# Nanobody changes against an Enterobacterales inner membrane protein

The surface covered by this nanobody joined two stretches of an Enterobacterales inner membrane protein: a loop and helix near the N-terminus, and a later helix with the loop that follows it. The sequence shown may be just one domain of that protein. All structures were predicted, and every effect on binding was inferred from those models rather than measured.

Target: MPLIPLREVAGWEHDLHAAMNNIQDEIDLVGESAASIDAYAATDPAECFAVLSEYFFSAPELFAPRFPALWQRFCHFYRQDPLARRRENGLQDEGDRRIVH

Starting nanobody: EVQLVESGGGLVQPGGSLRLSCAASGFTISTYTMAWFRQAPGKEREFVAESISGVPPIYGASVVGRFTMSRDDSKNTVYLQMNSLRAEDTAVYYCAAAREYPYDDDFDYWGQGTLVTVSS

Computed backbone of the complex, before any changes:
Amino acid sequence: MPLIPLREVAGWEHDLHAAMNNIQDEIDLVGESAASIDAYAATDPAECFAVLSEYFFSAPELFAPRFPALWQRFCHFYRQDPLARRRENGLQDEGDRRIVH
Amino acid sequence: EVQLVESGGGLVQPGGSLRLSCAASGFTISTYTMAWFRQAPGKEREFVAESISGVPPIYGASVVGRFTMSRDDSKNTVYLQMNSLRAEDTAVYYCAAAREYPYDDDFDYWGQGTLVTVSS
């Protein structure tokens, strides 16, 4: 686990365990090979954090609605909002395509 | 002079709502970590919520889903919307501010607090 202030530890543990249970429920329903998140994420809080950190940057549109409490913690931890950044980048790309000669 | 002034506390019934405000003067909150803490009689101070500008706030486990922190950098003020209040939410609520991220809960500035009483 990365460095976390003591005031935040209980909240992180609560929210990571809720996410782990959610991920395990999917695995139990559809099996590991069909599950949308690596089964490693359900094994302990440190693995959950590591796996979800990849999704935080690569697939924020899937992360945020599924784990809204964790989404807030990750934005706070990384001091970034990748979902908002993707919206801005998409708008810029579309504008550039329209201007190109 | 740096000041944090909390307001909005009072008596409310269980299930009710209150909105607390913390007006800052002497510094600009936009680059500070702003936080709410509470302390019930005979208990240690408990983390409630904190905010860094530009990202969503985070919450203590006992209040998540019921409390919402917000900031208005243009008014140099932070707020705590408290919904679904319970007797165990009774405490003095403190606003706190830190210039550098306070890994050890060592906030630079504290308000005098505002009392919230939840009683039937």

Numbering runs sequentially along each chain and follows no antibody scheme. Changes always refer to nanobody residues.

In the starting model, the nanobody's CDR2 lay along target Gln72, Arg73, Cys75, His76, Arg79 and Gln80, while CDR3 mainly covered target Leu3, Pro5, Arg7 and Glu8. Target Arg7 formed salt bridges with the nanobody's Glu50 and Asp105 and also touched its framework residue Phe47. Each mutant was built on the best design so far and compared with it.

## Ser51→Met + Phe107→Tyr

Ser51→Met + Phe107→Tyr was expected to help, and the mutant became the best design so far. In CDR3, Phe107 had rested against target Arg7, and tyrosine, the same ring with a hydroxyl, hydrogen-bonded to it instead. Position 51 in CDR2 had no consistent target contact as either residue. Nanobody Tyr103 lost touch with target Leu3. The new bond was a plausible benefit, but neither change was tested alone.

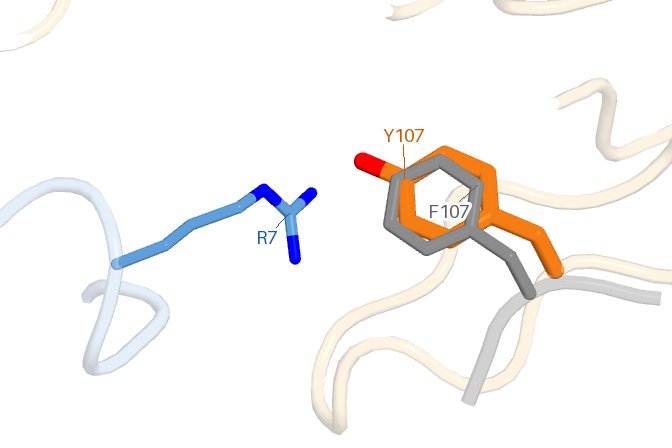
Phe107→Tyr beside target Arg7, with the old side chain gray, the new one orange and target residues blue. Only one of the repeated predictions is pictured each time, with dashes for its possible hydrogen bonds; some don't hold up in repeat predictions, and the text doesn't count them.

## Ile52→Gln + Tyr107→Glu

With Ile52→Gln + Tyr107→Glu, the modelled interface deteriorated severely, and no reliable binding arrangement emerged. Ile52 in CDR2 had given target His76 and Arg79 a nonpolar surface to lie against, which glutamine made more polar. Glutamate might seem a natural partner for target Arg7, but that arginine already had two acidic partners, and the change removed an aromatic ring.

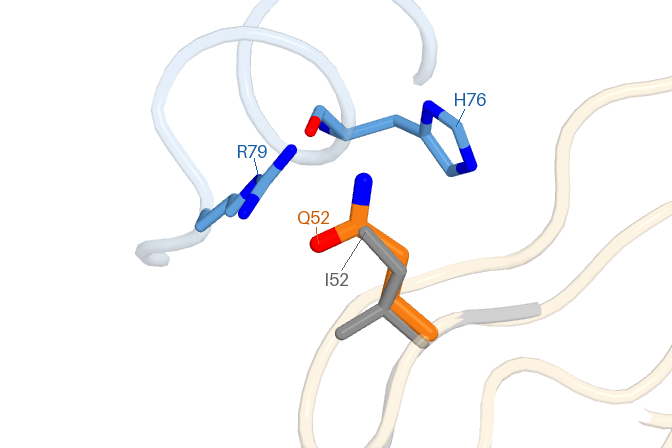
Ile52→Gln overlaid on the earlier design's pose, with target His76 and Arg79.

## Ile52→Arg + Tyr59→Phe

Ile52→Arg + Tyr59→Phe was predicted to be harmless, but offered no clear gain and was not kept. Arg52 still lay against target His76 and Arg79 and added a hydrogen bond to the His76 backbone, perhaps offset by its positive charge near Arg79. In CDR2, Phe59 preserved the backbone bond to target Arg73, which needs no hydroxyl. Elsewhere, nanobody Ser53 gained a backbone bond to target Arg79, Tyr101 lost contact with that arginine, and Tyr103 reached target Leu3 and Ile4.

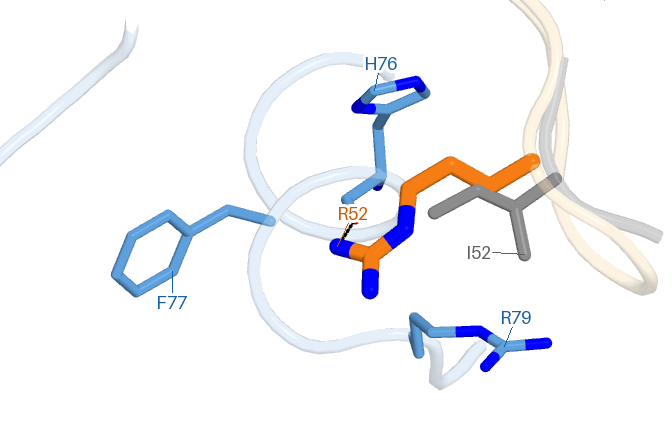
Ile52→Arg with target His76, Phe77 and Arg79.

## Pro56→Val + Tyr59→Lys

The mutant carrying Pro56→Val + Tyr59→Lys ranked far lower and could not be placed on the target with confidence. Pro56 in CDR2 had sat against target Gln72 and Cys75, and valine lacks its backbone-constraining ring. Lysine could in principle keep the backbone bond from position 59 to target Arg73, but may have brought an unwelcome charge near that arginine.

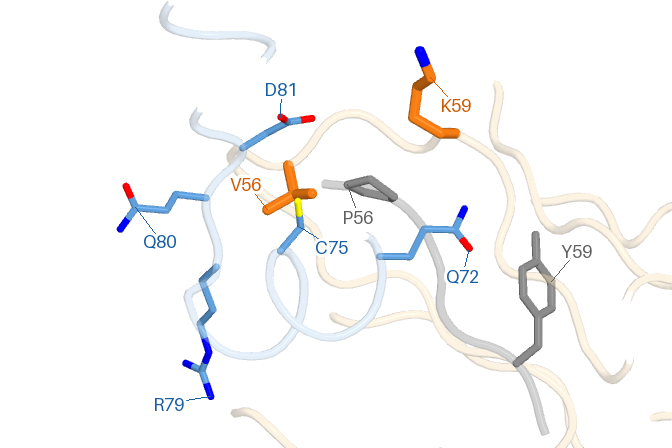
Pro56→Val + Tyr59→Lys overlaid on the earlier design's pose, with target Gln72, Cys75 and Arg79 among the residues drawn.

## Tyr101→Val + Tyr107→Leu

Tyr101→Val + Tyr107→Leu was predicted to be very harmful, leaving the complex without a dependable model. Tyr101 in CDR3 had touched target Pro5, His76 and Arg79 and hydrogen-bonded to Arg7 and Glu8. Valine is short and cannot make side-chain hydrogen bonds, while leucine gave up both the ring and the hydroxyl facing target Arg7.

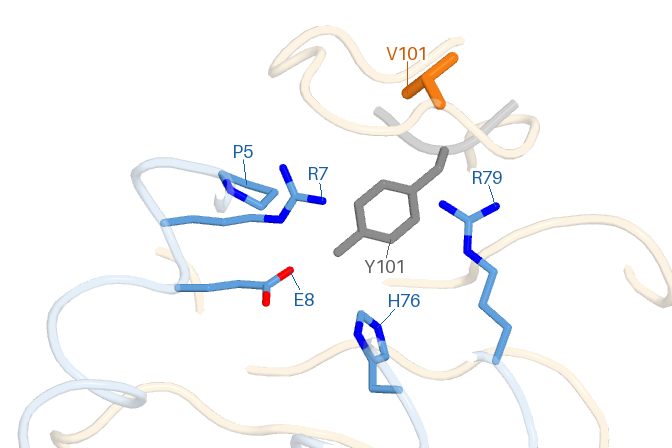
Tyr101→Val overlaid on the earlier design's pose, with target Pro5, Arg7, Glu8, His76 and Arg79.

## Ile52→Leu + Tyr103→Phe + Tyr107→Asp

Ile52→Leu + Tyr103→Phe + Tyr107→Asp was expected to hurt badly, and the nanobody's position became uncertain. The first two changes were conservative, keeping an aliphatic residue for target His76 and Arg79 and a CDR3 ring for target Pro5. Aspartate was the largest chemical departure and the likeliest culprit, replacing the ring beside target Arg7 with yet another acid.

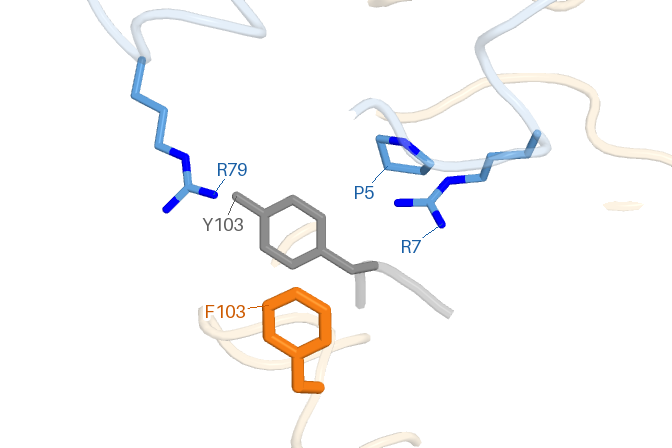
Tyr103→Phe overlaid on the earlier design's pose, with target Pro5, Arg7 and Arg79.

## Glu50→His + Ile58→Phe

The modelled interface deteriorated sharply under Glu50→His + Ile58→Phe, both in CDR2, and no trustworthy placement remained. Glu50 had paired with target Arg7 and hydrogen-bonded to His76. Histidine removed a like charge near target Glu8, but also the acid needed for the salt bridge. Phenylalanine may have been too bulky for the space Ile58 filled among target Glu8, Arg73 and His76.

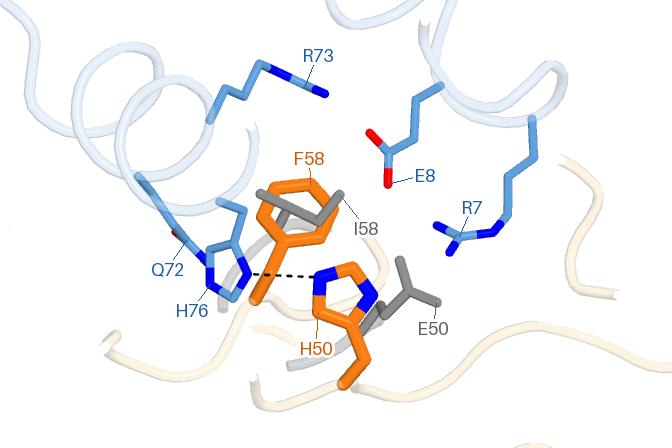
Glu50→His + Ile58→Phe with target Arg7, Glu8, Gln72, Arg73 and His76.

## Tyr59→Met + Tyr107→Leu

Tyr59→Met + Tyr107→Leu ranked much lower, with no convincing model of the complex. Position 59 had bonded to target Arg73 through its backbone, so the contacts did not explain why its side chain would matter. Leucine again removed the ring and hydrogen bond at target Arg7, making it the more evident suspect.

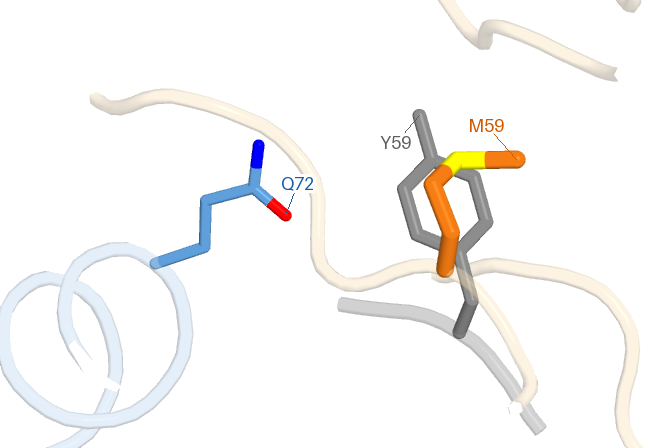
Tyr59→Met with target Gln72.

## Val55→Thr + Ile58→Val + Tyr107→Phe

Val55→Thr + Ile58→Val + Tyr107→Phe was predicted to be harmful, although the nanobody stayed docked. In CDR2, the more polar Thr55 kept target Cys75 and Arg79 but lost Gln80, and the shorter Val58 kept target Arg73 and His76 but lost Glu8. Phe107 traded the hydrogen bond to target Arg7 for a packing contact. Thinner CDR2 coverage may have contributed.

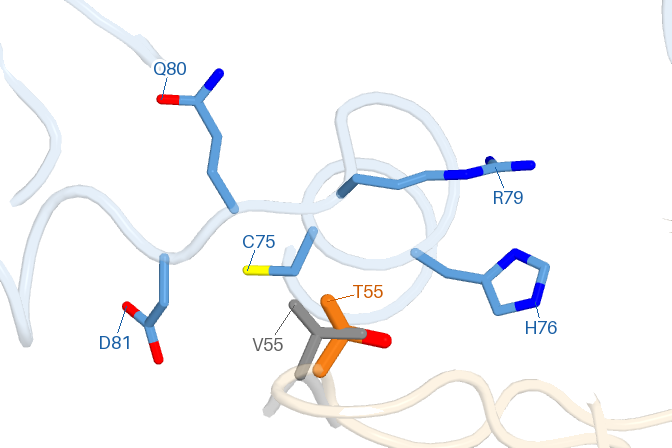
Val55→Thr with target Cys75, His76, Arg79, Gln80 and Asp81.

## Pro57→Gly + Tyr107→Asp

Pro57→Gly + Tyr107→Asp was expected to hurt greatly, and the prediction did not settle on a binding mode. Pro57 had only grazed target Gln72, though glycine could have loosened CDR2. As in the earlier mutants with an acid at 107, negative charge did not appear to make up for losing the ring at target Arg7.

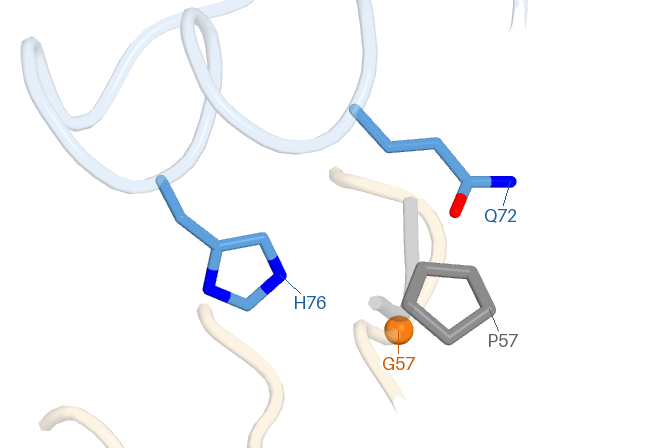
Pro57→Gly with target Gln72 and His76.

## Val55→Phe + Pro56→Asn + Tyr101→Gln

With Val55→Phe + Pro56→Asn + Tyr101→Gln, the modelled interface improved, and all three changes were carried forward. Phe55 covered target Cys75, Arg79 and Gln80 as valine had, with a broader surface. Asn56 kept target Gln72, let go of Cys75 and added a backbone hydrogen bond with His76. Gln101 gave up tyrosine's packing and its bond to target Arg7, but hydrogen-bonded to both Glu8 and Arg79, as suits an amide that can donate and accept.

Nearby, nanobody Phe37 in the framework met target Arg7, Ile58 reached target Gln72, and Tyr103 gained a backbone bond to Arg7. Nanobody Glu50 lost its bond to target His76. No single change could be credited.

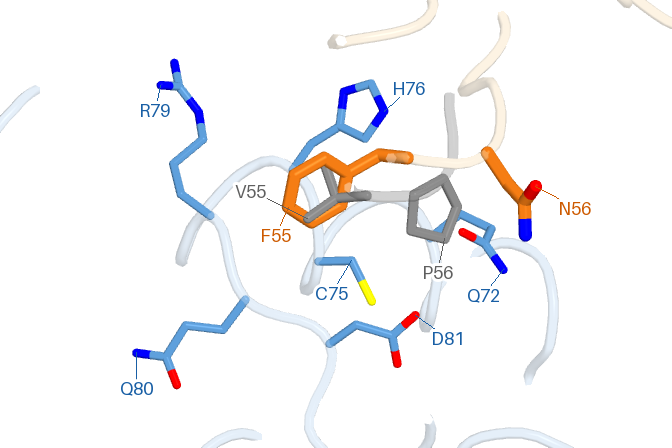
Val55→Phe + Pro56→Asn with target Gln72, Cys75, His76, Arg79, Gln80 and Asp81.

## Glu50→Thr + Ile52→Thr + Tyr107→Ser

Glu50→Thr + Ile52→Thr + Tyr107→Ser ranked far below the best design so far and yielded no credible docking. Small hydroxyl-bearing residues replaced a salt-bridge partner and a ring at target Arg7, along with the nonpolar support for target His76 and Arg79. Any of these losses could have mattered.

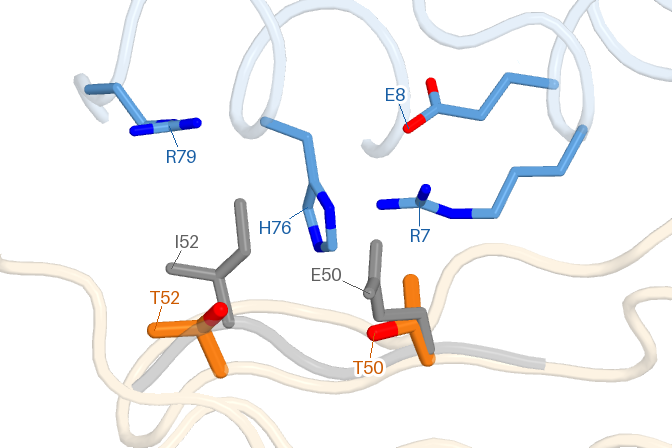
Glu50→Thr + Ile52→Thr overlaid on the earlier design's pose, with target Arg7, Glu8, His76 and Arg79.

## Asn56→Ser + Pro102→Ile

Asn56→Ser + Pro102→Ile was predicted to be strongly harmful. Ser56 touched and hydrogen-bonded to target Gln72 but lost the backbone bond with His76. In CDR3, Ile102 kept proline's backbone bond to target Arg7 and added side-chain contact. Nanobody Glu50 regained its bond to target His76, while Ile58 lost target Gln72 and Tyr103 lost its backbone bond to Arg7. This mixed exchange hardly explained so large a drop, and proline may have been shaping CDR3.

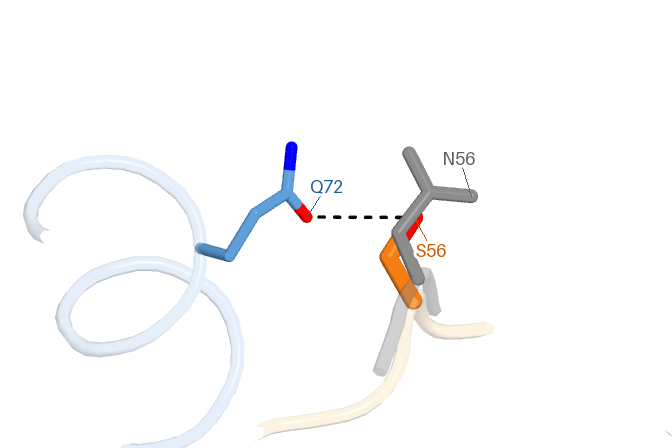
Asn56→Ser with target Gln72.

## Ile52→Asn + Phe55→Thr + Tyr103→Pro

After Ile52→Asn + Phe55→Thr + Tyr103→Pro, the modelled interface deteriorated drastically and the binding geometry was unresolved. Small polar residues replaced the hydrophobic pair that had covered target Cys75, His76, Arg79 and Gln80. Proline removed the ring lying over target Leu3, Ile4 and Pro5, and may have distorted the backbone that bonded to Arg7.

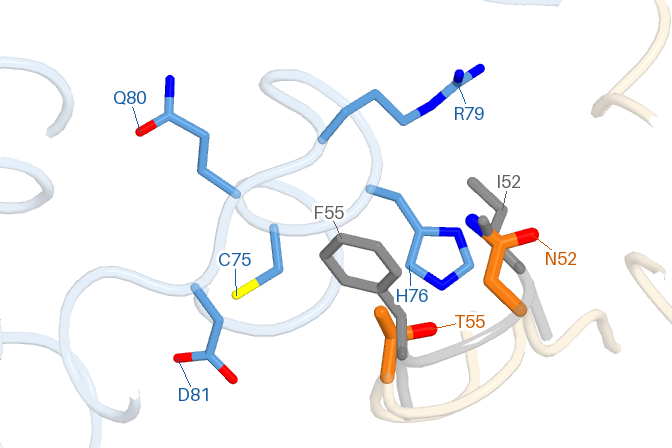
Ile52→Asn + Phe55→Thr overlaid on the earlier design's pose, with target Cys75, His76, Arg79, Gln80 and Asp81.

## Asn56→Val + Tyr107→Phe

Asn56→Val + Tyr107→Phe was expected to hurt considerably, with no well-supported placement on the target. Valine branches close to the backbone and may not have suited the loop shape that let Asn56 meet target Gln72 and His76. Phenylalanine gave up the hydrogen bond to target Arg7 but still offered a ring.

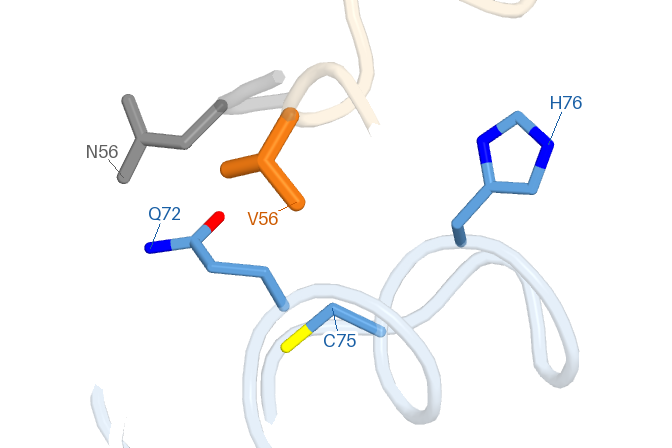
Asn56→Val with target Gln72, Cys75 and His76.

## Tyr103→Phe + Tyr107→Phe

Tyr103→Phe + Tyr107→Phe was predicted to be helpful and became the best design so far. Phe103 still covered target Leu3, Ile4 and Pro5, a nonpolar patch suited to a plain ring. Its backbone bond to target Arg7 disappeared, but nanobody Asp104 formed one. Phe107 lay against Arg7 instead of hydrogen-bonding to it. Neither hydroxyl seemed necessary, which cast further suspicion on Val56 in the previous mutant.

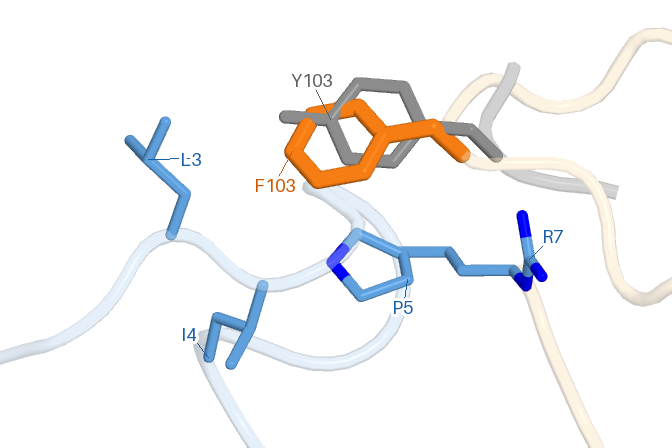
Tyr103→Phe with target Leu3, Ile4, Pro5 and Arg7.

## Phe55→Leu + Pro102→Val

Phe55→Leu + Pro102→Val ranked lower. Leu55 reached the same target residues as phenylalanine, namely Cys75, His76, Arg79 and Gln80, and Val102 kept the backbone bond to target Arg7. The only contact lost was the backbone bond from nanobody Asp104 to that arginine. A smaller surface at 55 or a looser CDR3 could have been responsible.

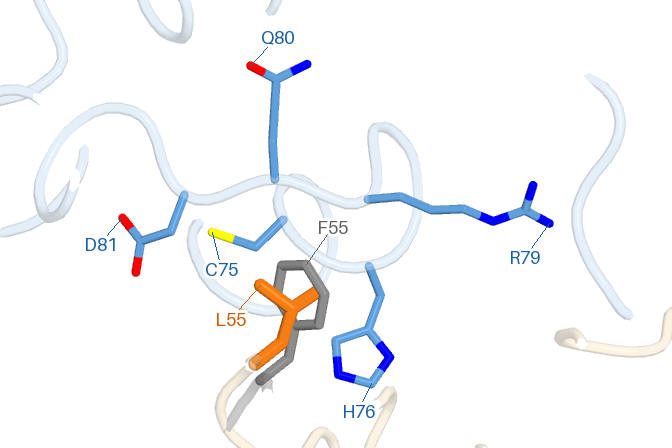
Phe55→Leu with target Cys75, His76, Arg79, Gln80 and Asp81.

## Phe55→Val + Asn56→Pro

Phe55→Val + Asn56→Pro, which restored both starting residues, was predicted to be highly harmful. Val55 no longer reached target His76, and Pro56 exchanged its predecessor's backbone bond with His76 for contact with Cys75. Nanobody Glu50 came against target His76, but Ile58 lost target Gln72, and Phe37 and Asp104 lost Arg7. This isolated the value of Phe55 and Asn56 as a pair, though not individually.

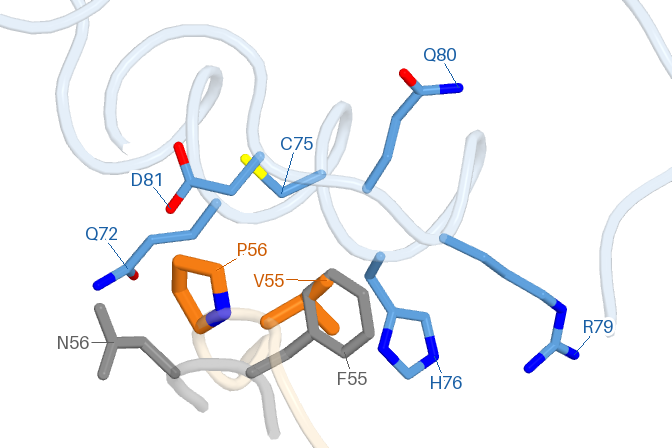
Phe55→Val + Asn56→Pro with target Gln72, Cys75, His76, Arg79, Gln80 and Asp81.

## Glu50→Trp + Pro102→Ile

Glu50→Trp + Pro102→Ile ranked far lower, and the complex could not be modelled reliably. Tryptophan put a bulky neutral ring where glutamate had paired with target Arg7. Isoleucine replaced the proline whose backbone bonded to the same arginine, so both changes may have disturbed that site.

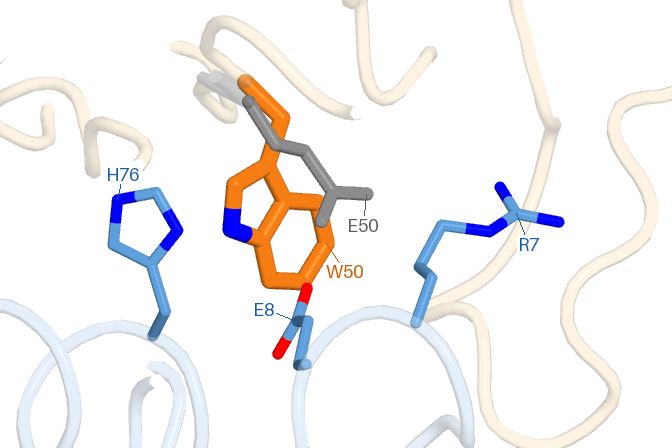
Glu50→Trp with target Arg7, Glu8 and His76.

## The resulting design and the target's preferences

The best design overall carried Ser51→Met + Val55→Phe + Pro56→Asn + Tyr101→Gln + Tyr103→Phe, with position 107 back at its original phenylalanine. It ranked far higher than the starting nanobody, and its interface was predicted with confidence.

Final nanobody: EVQLVESGGGLVQPGGSLRLSCAASGFTISTYTMAWFRQAPGKEREFVAEMISGFNPIYGASVVGRFTMSRDDSKNTVYLQMNSLRAEDTAVYYCAAAREQPFDDDFDYWGQGTLVTVSS

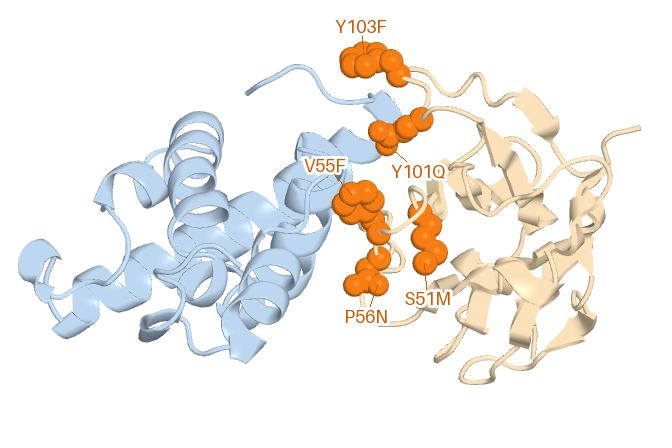
The whole final complex, with the target pale blue, the nanobody pale orange and side chains that differ from the start shown as orange spheres.

The predictions favored surrounding target Arg7 with acids and aromatic rings: nanobody Glu50 and Asp105 for salt bridges, Phe37, Phe47 and Phe107 for packing, and the backbone at 102 and 104 for hydrogen bonds. They also favored Phe103 over the target's nonpolar N-terminal loop and the amide of Gln101 between target Glu8 and Arg79.

Along the later helix and loop, the models preferred Phe55 paired with Asn56, supported by Ile52 and Ile58. Arginine at 52 with phenylalanine at 59 was tolerated, and Met51 had no evident interface role.

The predictions argued against a nonaromatic residue at 107, replacing Glu50 or Pro102, valine at 56, and threonine at 55. Every mutant with one of these ranked lower, though each also carried other changes, so these remain tendencies rather than isolated effects.